The target is a four helix bundle protein from Cyanophyceae.

Target sequence: MEDTFYRLACRIRSSGGIARSADYHDLQTVQSQAMALNAERGETCEYFVESVKLSALLPWEVMNLAERNLITLDQLERYSNKSDDYRYVSNIKELIQKGRSKVRSA

Starting antibody Fv, numbered sequentially along each chain: VH: QVQLVQSGAEVKKPGSSVKVSCKASGYDFRADNLEWVRQAPGQGLEWMGIIRLLFVQKDYNQRFKGRVTITADESTSTAYMELSSLRSEDTAVYYCARSDYGENGIIELWGQGTLVTVSS VL: DIVMTQTPLSLSVTPGQPASISCRSSQSLLVPSGNTMLHWYLQKPGQSPQLLIYEVSKRHSGVPDRFSGSGSGTDFTLKISRVEAEDVGVYYCMQTFYRPPTFGQGTKLEIK

All structures and binding changes here are computed predictions, unconfirmed by experiment.

## Mutant 1

Q: Heavy Gln57 hydrogen-bonds to target Ser21, light Gln27 has no stable partner, and light Tyr98 grazes target Tyr88. What do heavy Gln57Glu, light Gln27Tyr and light Tyr98Gln do together?

A: They are predicted to be helpful, and this mutant becomes the parent sequence, the base for further substitutions. Heavy Glu57 keeps the hydrogen bond and rests against target Ser21, despite the like charge of nearby Asp23. Light Tyr27 reaches target Arg87 and hydrogen-bonds to Asn91, while light Gln98 meets target Trp60. The added contact may explain the gain, but no single substitution can be credited.

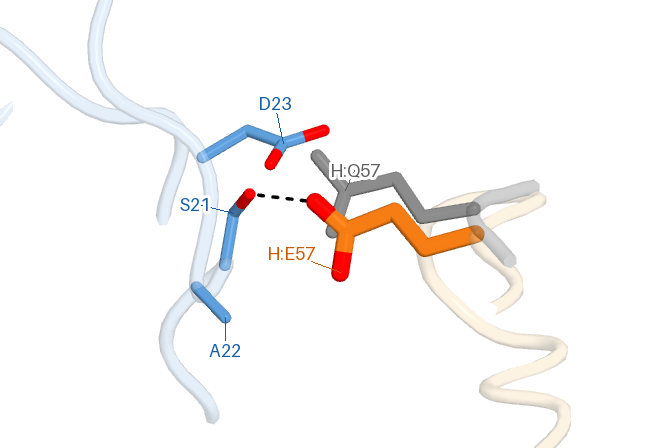
Heavy Gln57Glu beside target Ser21, Ala22 and Asp23, with the old side chain gray, the new one orange and the target blue. Dashes in these pictures mark polar contacts in a single prediction; the description keeps to bonds found in a majority of the models.

## Mutant 2

Q: Heavy Arg30 lies against target Arg41, heavy Arg52 hydrogen-bonds to the backbone of target Arg20, and heavy Phe55 covers a target patch including Leu8, Cys10, Ala19 and Tyr47. How do heavy Arg30Tyr, Arg52Lys and Phe55Arg fare?

A: The calculation strongly disfavors them, so the parent sequence stays. The antibody cannot be placed reliably, leaving its new contacts unknown. A charge on that largely nonpolar patch is a plausible cause, though the other substitutions may contribute.

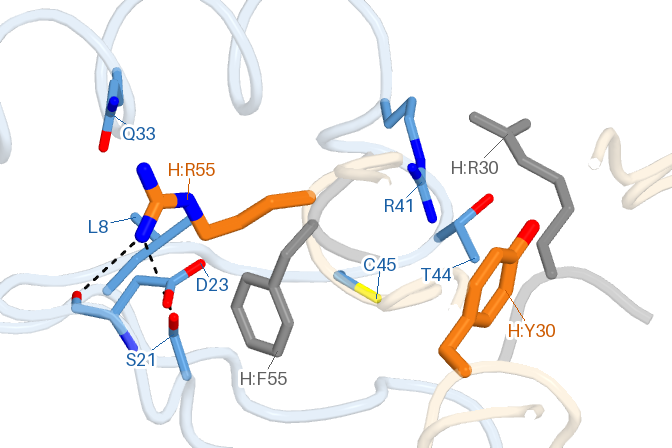
Heavy Phe55Arg and Arg30Tyr, with target residues including Leu8, Ser21 and Arg41.

## Mutant 3

Q: Light Arg99, in CDR-L3, leans on target Trp60. What comes of light Arg99Pro?

A: It is expected to help and joins the parent sequence. Proline keeps the Trp60 contact, and its compact, uncharged ring may suit the indole or steady the loop. Elsewhere, heavy Glu57 gains a hydrogen bond to the backbone of target Ala22, while heavy Arg52 lets go of target Arg20 and Ser21.

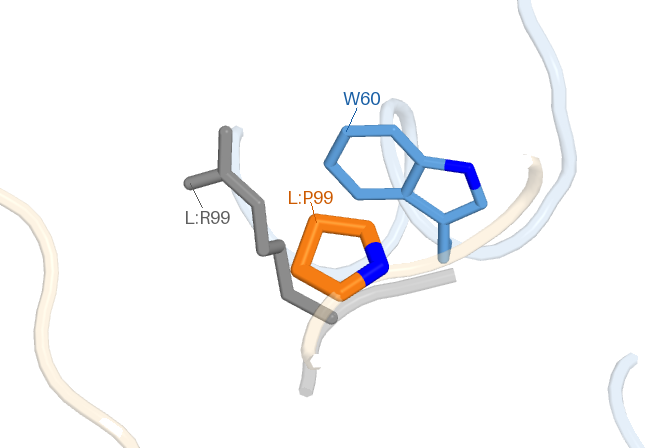
Light Arg99Pro beside target Trp60.

## Mutant 4

Q: Heavy Phe55 covers the patch around target Ala19, and heavy Tyr101 lies along target Ile12, Gly17, Ile18 and Ala19. What happens with heavy Phe55Leu and Tyr101Arg?

A: The pair is predicted to be harmless, but brings no gain and is not kept. Heavy Leu55 holds part of the patch, losing target Ala9, Cys10 and Tyr47. Heavy Arg101 touches the same residues as the tyrosine, so neither aromatic ring appears essential.

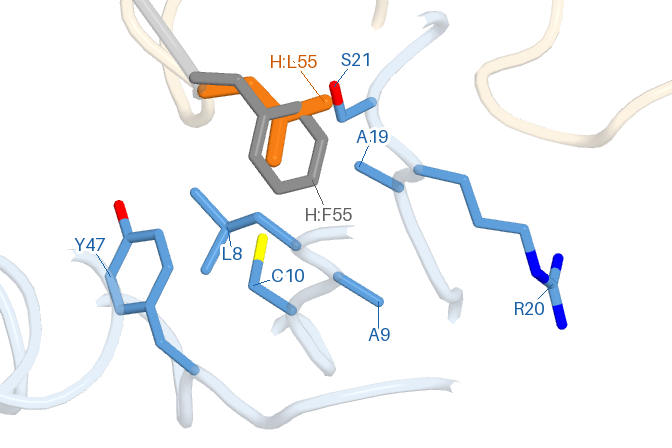
Heavy Phe55Leu among target residues including Leu8, Cys10, Ala19 and Tyr47.

## Mutant 5

Q: In CDR-H1, heavy Arg30 now hydrogen-bonds to target Thr44, and heavy Ala31 touches target Ile12. What is the effect of heavy Arg30Ile and Ala31Val?

A: The calculation favors the pair, and both enter the parent sequence. Heavy Ile30 settles against target Arg41, which gains a backbone hydrogen bond with heavy Leu53, and heavy Val31 stays on target Ile12. Removing a positive charge near the arginine and offering the isoleucine more nonpolar surface could each contribute.

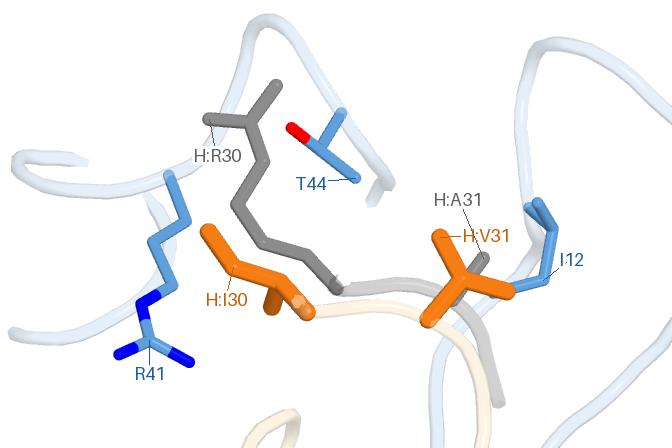
Heavy Arg30Ile and Ala31Val with target Ile12, Arg41 and Thr44.

## Mutant 6

Q: Neither heavy Gly102 nor light Val31 touches the target consistently. What do heavy Gly102Val and light Val31Asp do?

A: They are expected neither to help nor to hurt, and are dropped. Heavy Val102 only brushes target Ile18, and light Asp31 finds no partner. Light Phe97 gains contact with target Trp60 while heavy Glu103 loses its salt bridge to target Arg20, changes that may cancel.

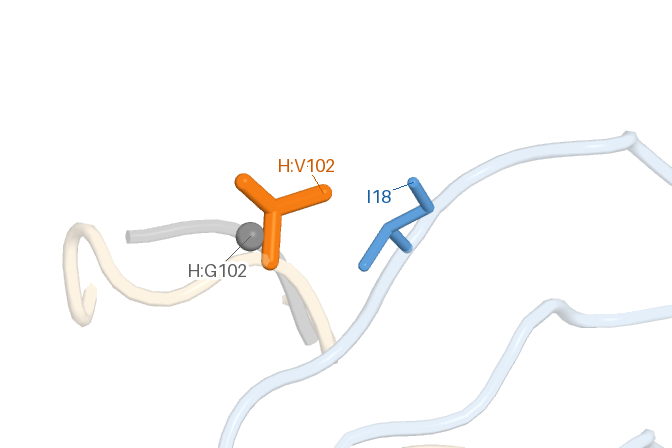
Heavy Gly102Val near target Ile18.

## Mutant 7

Q: Light Tyr27 now hydrogen-bonds to target Asp85 and rests on Arg87 and Tyr88. How does the reversion light Tyr27Gln fare?

A: It is predicted to be neutral, and the parent sequence keeps tyrosine. Glutamine merely grazes target Asn91, so the tyrosine's contacts seem worth little here. This hints that the gain in mutant 1 comes from its other substitutions, although the background has since changed.

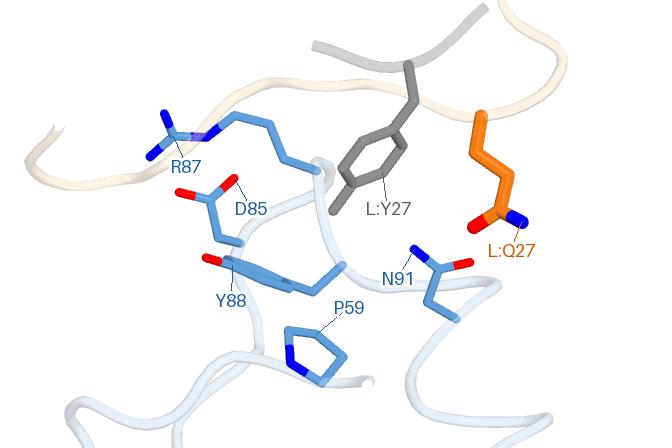
Light Tyr27Gln with target Asp85, Arg87, Tyr88 and Asn91.

## Mutant 8

Q: Heavy Arg52 just reaches target Ala22, while heavy Phe55 sits on the target strands bearing Leu8, Ala19 and Tyr47. What follows from heavy Arg52Leu and Phe55Arg?

A: They are expected to hurt badly and are discarded. No dependable model of the complex emerges. As in mutant 2, arginine may be ill suited to a nonpolar patch bordered by target Arg20. Both mutants also replace heavy Arg52, however, so the cause is not isolated.

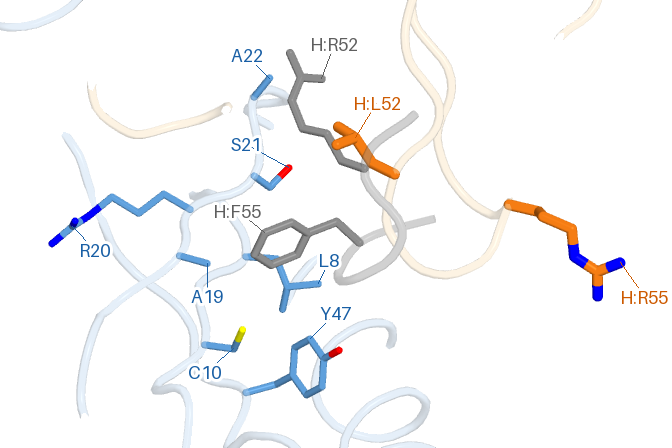
Heavy Phe55Arg and Arg52Leu overlaid on the parent's pose, near target Leu8, Arg20, Ala22 and Tyr47.

## Mutant 9

Q: Light Pro32 skims target Leu58, and light Ser33 makes no lasting contact. What about light Pro32Thr and Ser33Asp?

A: The calculation neither favors nor disfavors them, and the parent sequence stands. Neither new residue engages the target, which probably explains the indifference.

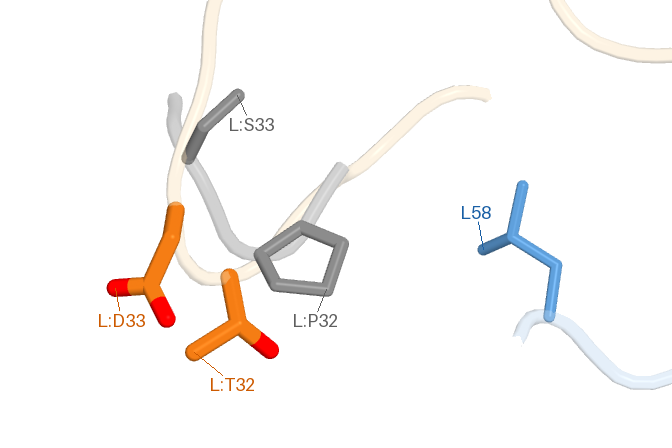
Light Pro32Thr and Ser33Asp near target Leu58.

## Mutant 10

Q: Light Tyr27 contacts target Asp85, Arg87 and Tyr88, whereas light Met37 has no regular target partner. What if light Tyr27Gln is combined with Met37Leu?

A: The combination is predicted to be harmless but no better, and is set aside. Neither new side chain holds on to the target, again suggesting that the tyrosine is dispensable.

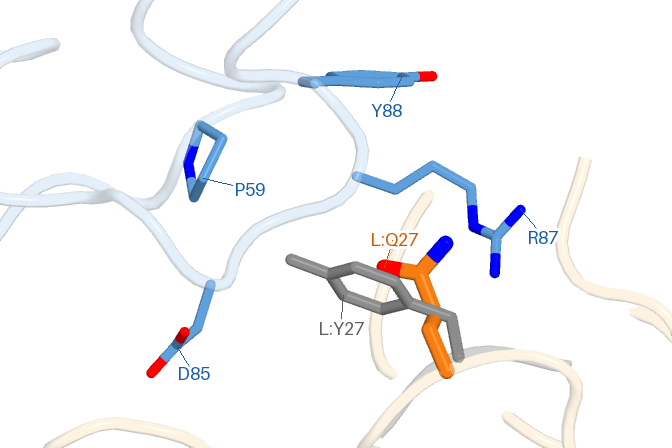
Light Tyr27Gln with target Pro59, Asp85, Arg87 and Tyr88.

## Mutant 11

Q: Light Pro32 makes only glancing contact with target Leu58. What does light Pro32Thr do alone?

A: It is expected to make no real difference, so proline stays. Threonine has no stable contact, and light Tyr27 loses its packing against target Asp85, apparently at little cost.

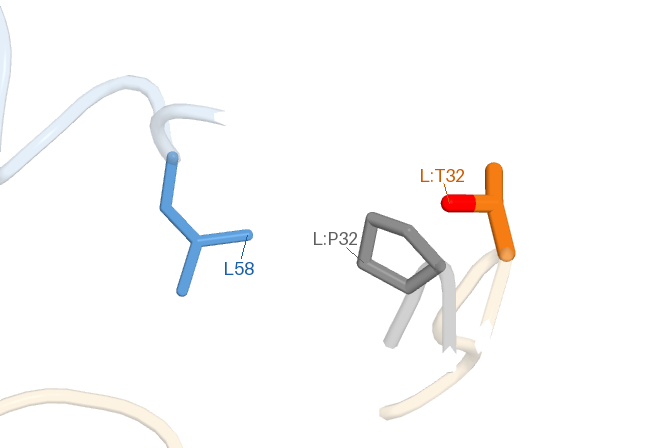
Light Pro32Thr near target Leu58.

## Mutant 12

Q: Heavy Tyr101, in CDR-H3, spans target Ile12, Gly17, Ile18 and Ala19 and hydrogen-bonds to Ser15. How does heavy Tyr101Pro compare?

A: It is predicted to be neutral and is not adopted. Proline retains only the contact with target Ala19. The contacts do not explain why so much can be given up.

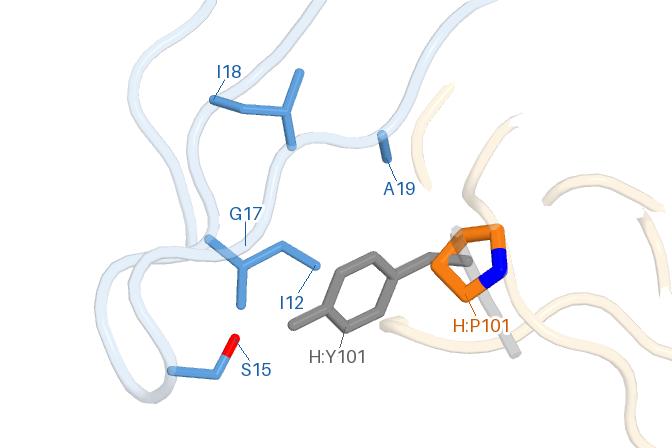
Heavy Tyr101Pro with target Ile12, Ser15, Gly17, Ile18 and Ala19.

## Mutant 13

Q: Light Tyr27 meets target Asp85, Arg87 and Tyr88, and light Phe97 presses on target Leu58. What results from light Tyr27Trp and Phe97Tyr?

A: The calculation shows no preference, leaving the parent sequence unchanged. Light Trp27 keeps target Arg87 and Tyr88 but loses Asp85. Light Tyr97 keeps target Leu58 and adds a backbone hydrogen bond to Trp60. These aromatic rings seem roughly interchangeable.

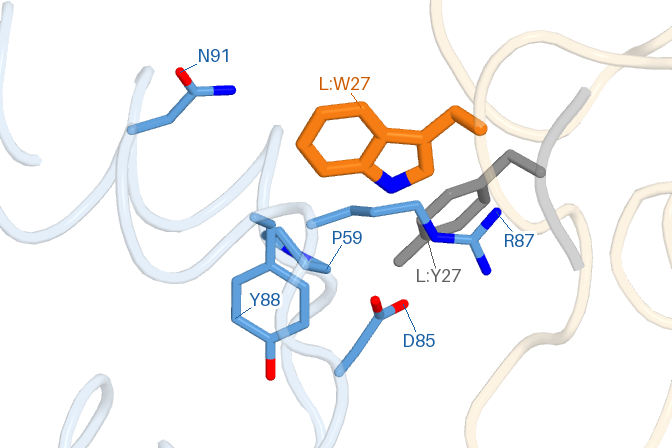
Light Tyr27Trp with target residues including Asp85, Arg87 and Tyr88.

## Mutant 14

Q: Heavy Leu53 and Leu54 form backbone hydrogen bonds with target Arg41 and Tyr47 respectively, and the second leucine also touches target Cys10 and Ile12. What do heavy Leu53His and Leu54Ile change?

A: They are expected neither to help nor to hurt, and are not retained. Both hydrogen bonds survive, and heavy Ile54 lies against target Cys10, Cys45 and Tyr47. Bonds made through the backbone probably allow some freedom of side chain.

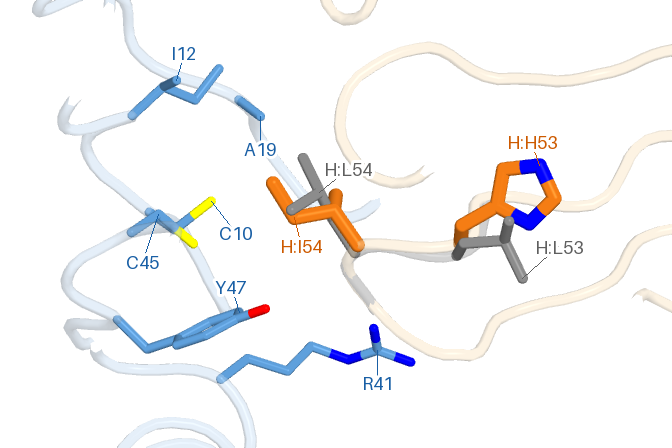
Heavy Leu53His and Leu54Ile with target residues including Cys10, Arg41 and Tyr47.

## Mutant 15

Q: Light Tyr27 contacts target Asp85, Arg87 and Tyr88, while target Leu58 meets light Phe97 and, faintly, light Pro32. How do light Tyr27Gln, Pro32Thr and Phe97Leu fare?

A: They are predicted to be harmless without adding anything, so the parent sequence remains. Light Gln27 rests on target Arg87 and Tyr88, light Thr32 has no partner, and light Leu97 trades target Leu58 for a backbone hydrogen bond to Trp60. This part of the interface appears forgiving.

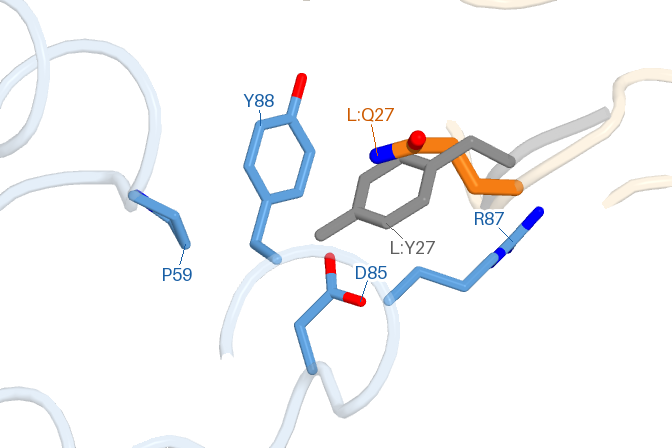
Light Tyr27Gln beside target Pro59, Asp85, Arg87 and Tyr88.

## What the target wants

The best design carries heavy Arg30Ile, Ala31Val and Gln57Glu with light Gln27Tyr, Tyr98Gln and Arg99Pro. The calculation strongly favors it over the start and models its interface with confidence.

Its sequence: VH: QVQLVQSGAEVKKPGSSVKVSCKASGYDFIVDNLEWVRQAPGQGLEWMGIIRLLFVEKDYNQRFKGRVTITADESTSTAYMELSSLRSEDTAVYYCARSDYGENGIIELWGQGTLVTVSS VL: DIVMTQTPLSLSVTPGQPASISCRSSYSLLVPSGNTMLHWYLQKPGQSPQLLIYEVSKRHSGVPDRFSGSGSGTDFTLKISRVEAEDVGVYYCMQTFQPPPTFGQGTKLEIK

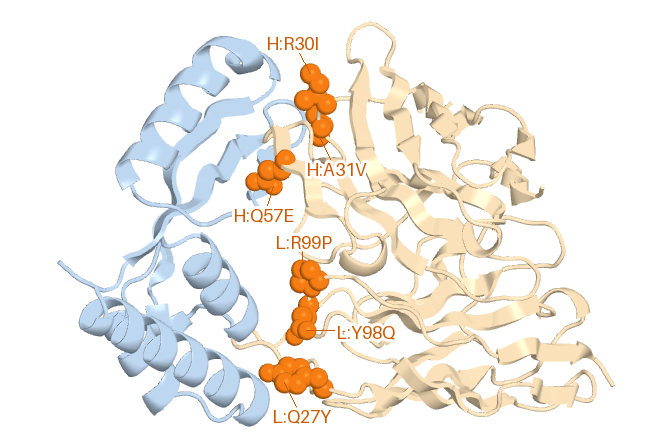
The whole final complex, with the target pale blue, the binder pale orange and side chains that differ from the start as orange spheres.

The predictions favor nonpolar side chains at heavy 54 and 55, covering the target strands around Leu8, Cys10, Ala19 and Tyr47. Beside them, they favor heavy Ile30 and Val31 as a pair, against target Arg41 and Ile12. Light Pro99 on target Trp60 is the only gain traced to a single substitution. Heavy Glu57 at target Ser21 and light Gln98 at target Trp60 and Tyr88 are favored as part of a group. Modelled salt bridges link heavy Glu74 to target Arg41 and heavy Glu103 to target Arg7 and Arg20, though neither glutamate is tested by substitution.

Heavy 53 and 101 and light 27, 32 and 97 tolerate the replacements tried, so a visible contact need not add predicted affinity. What the predictions advise avoiding is arginine at heavy 55 combined with the loss of heavy Arg52.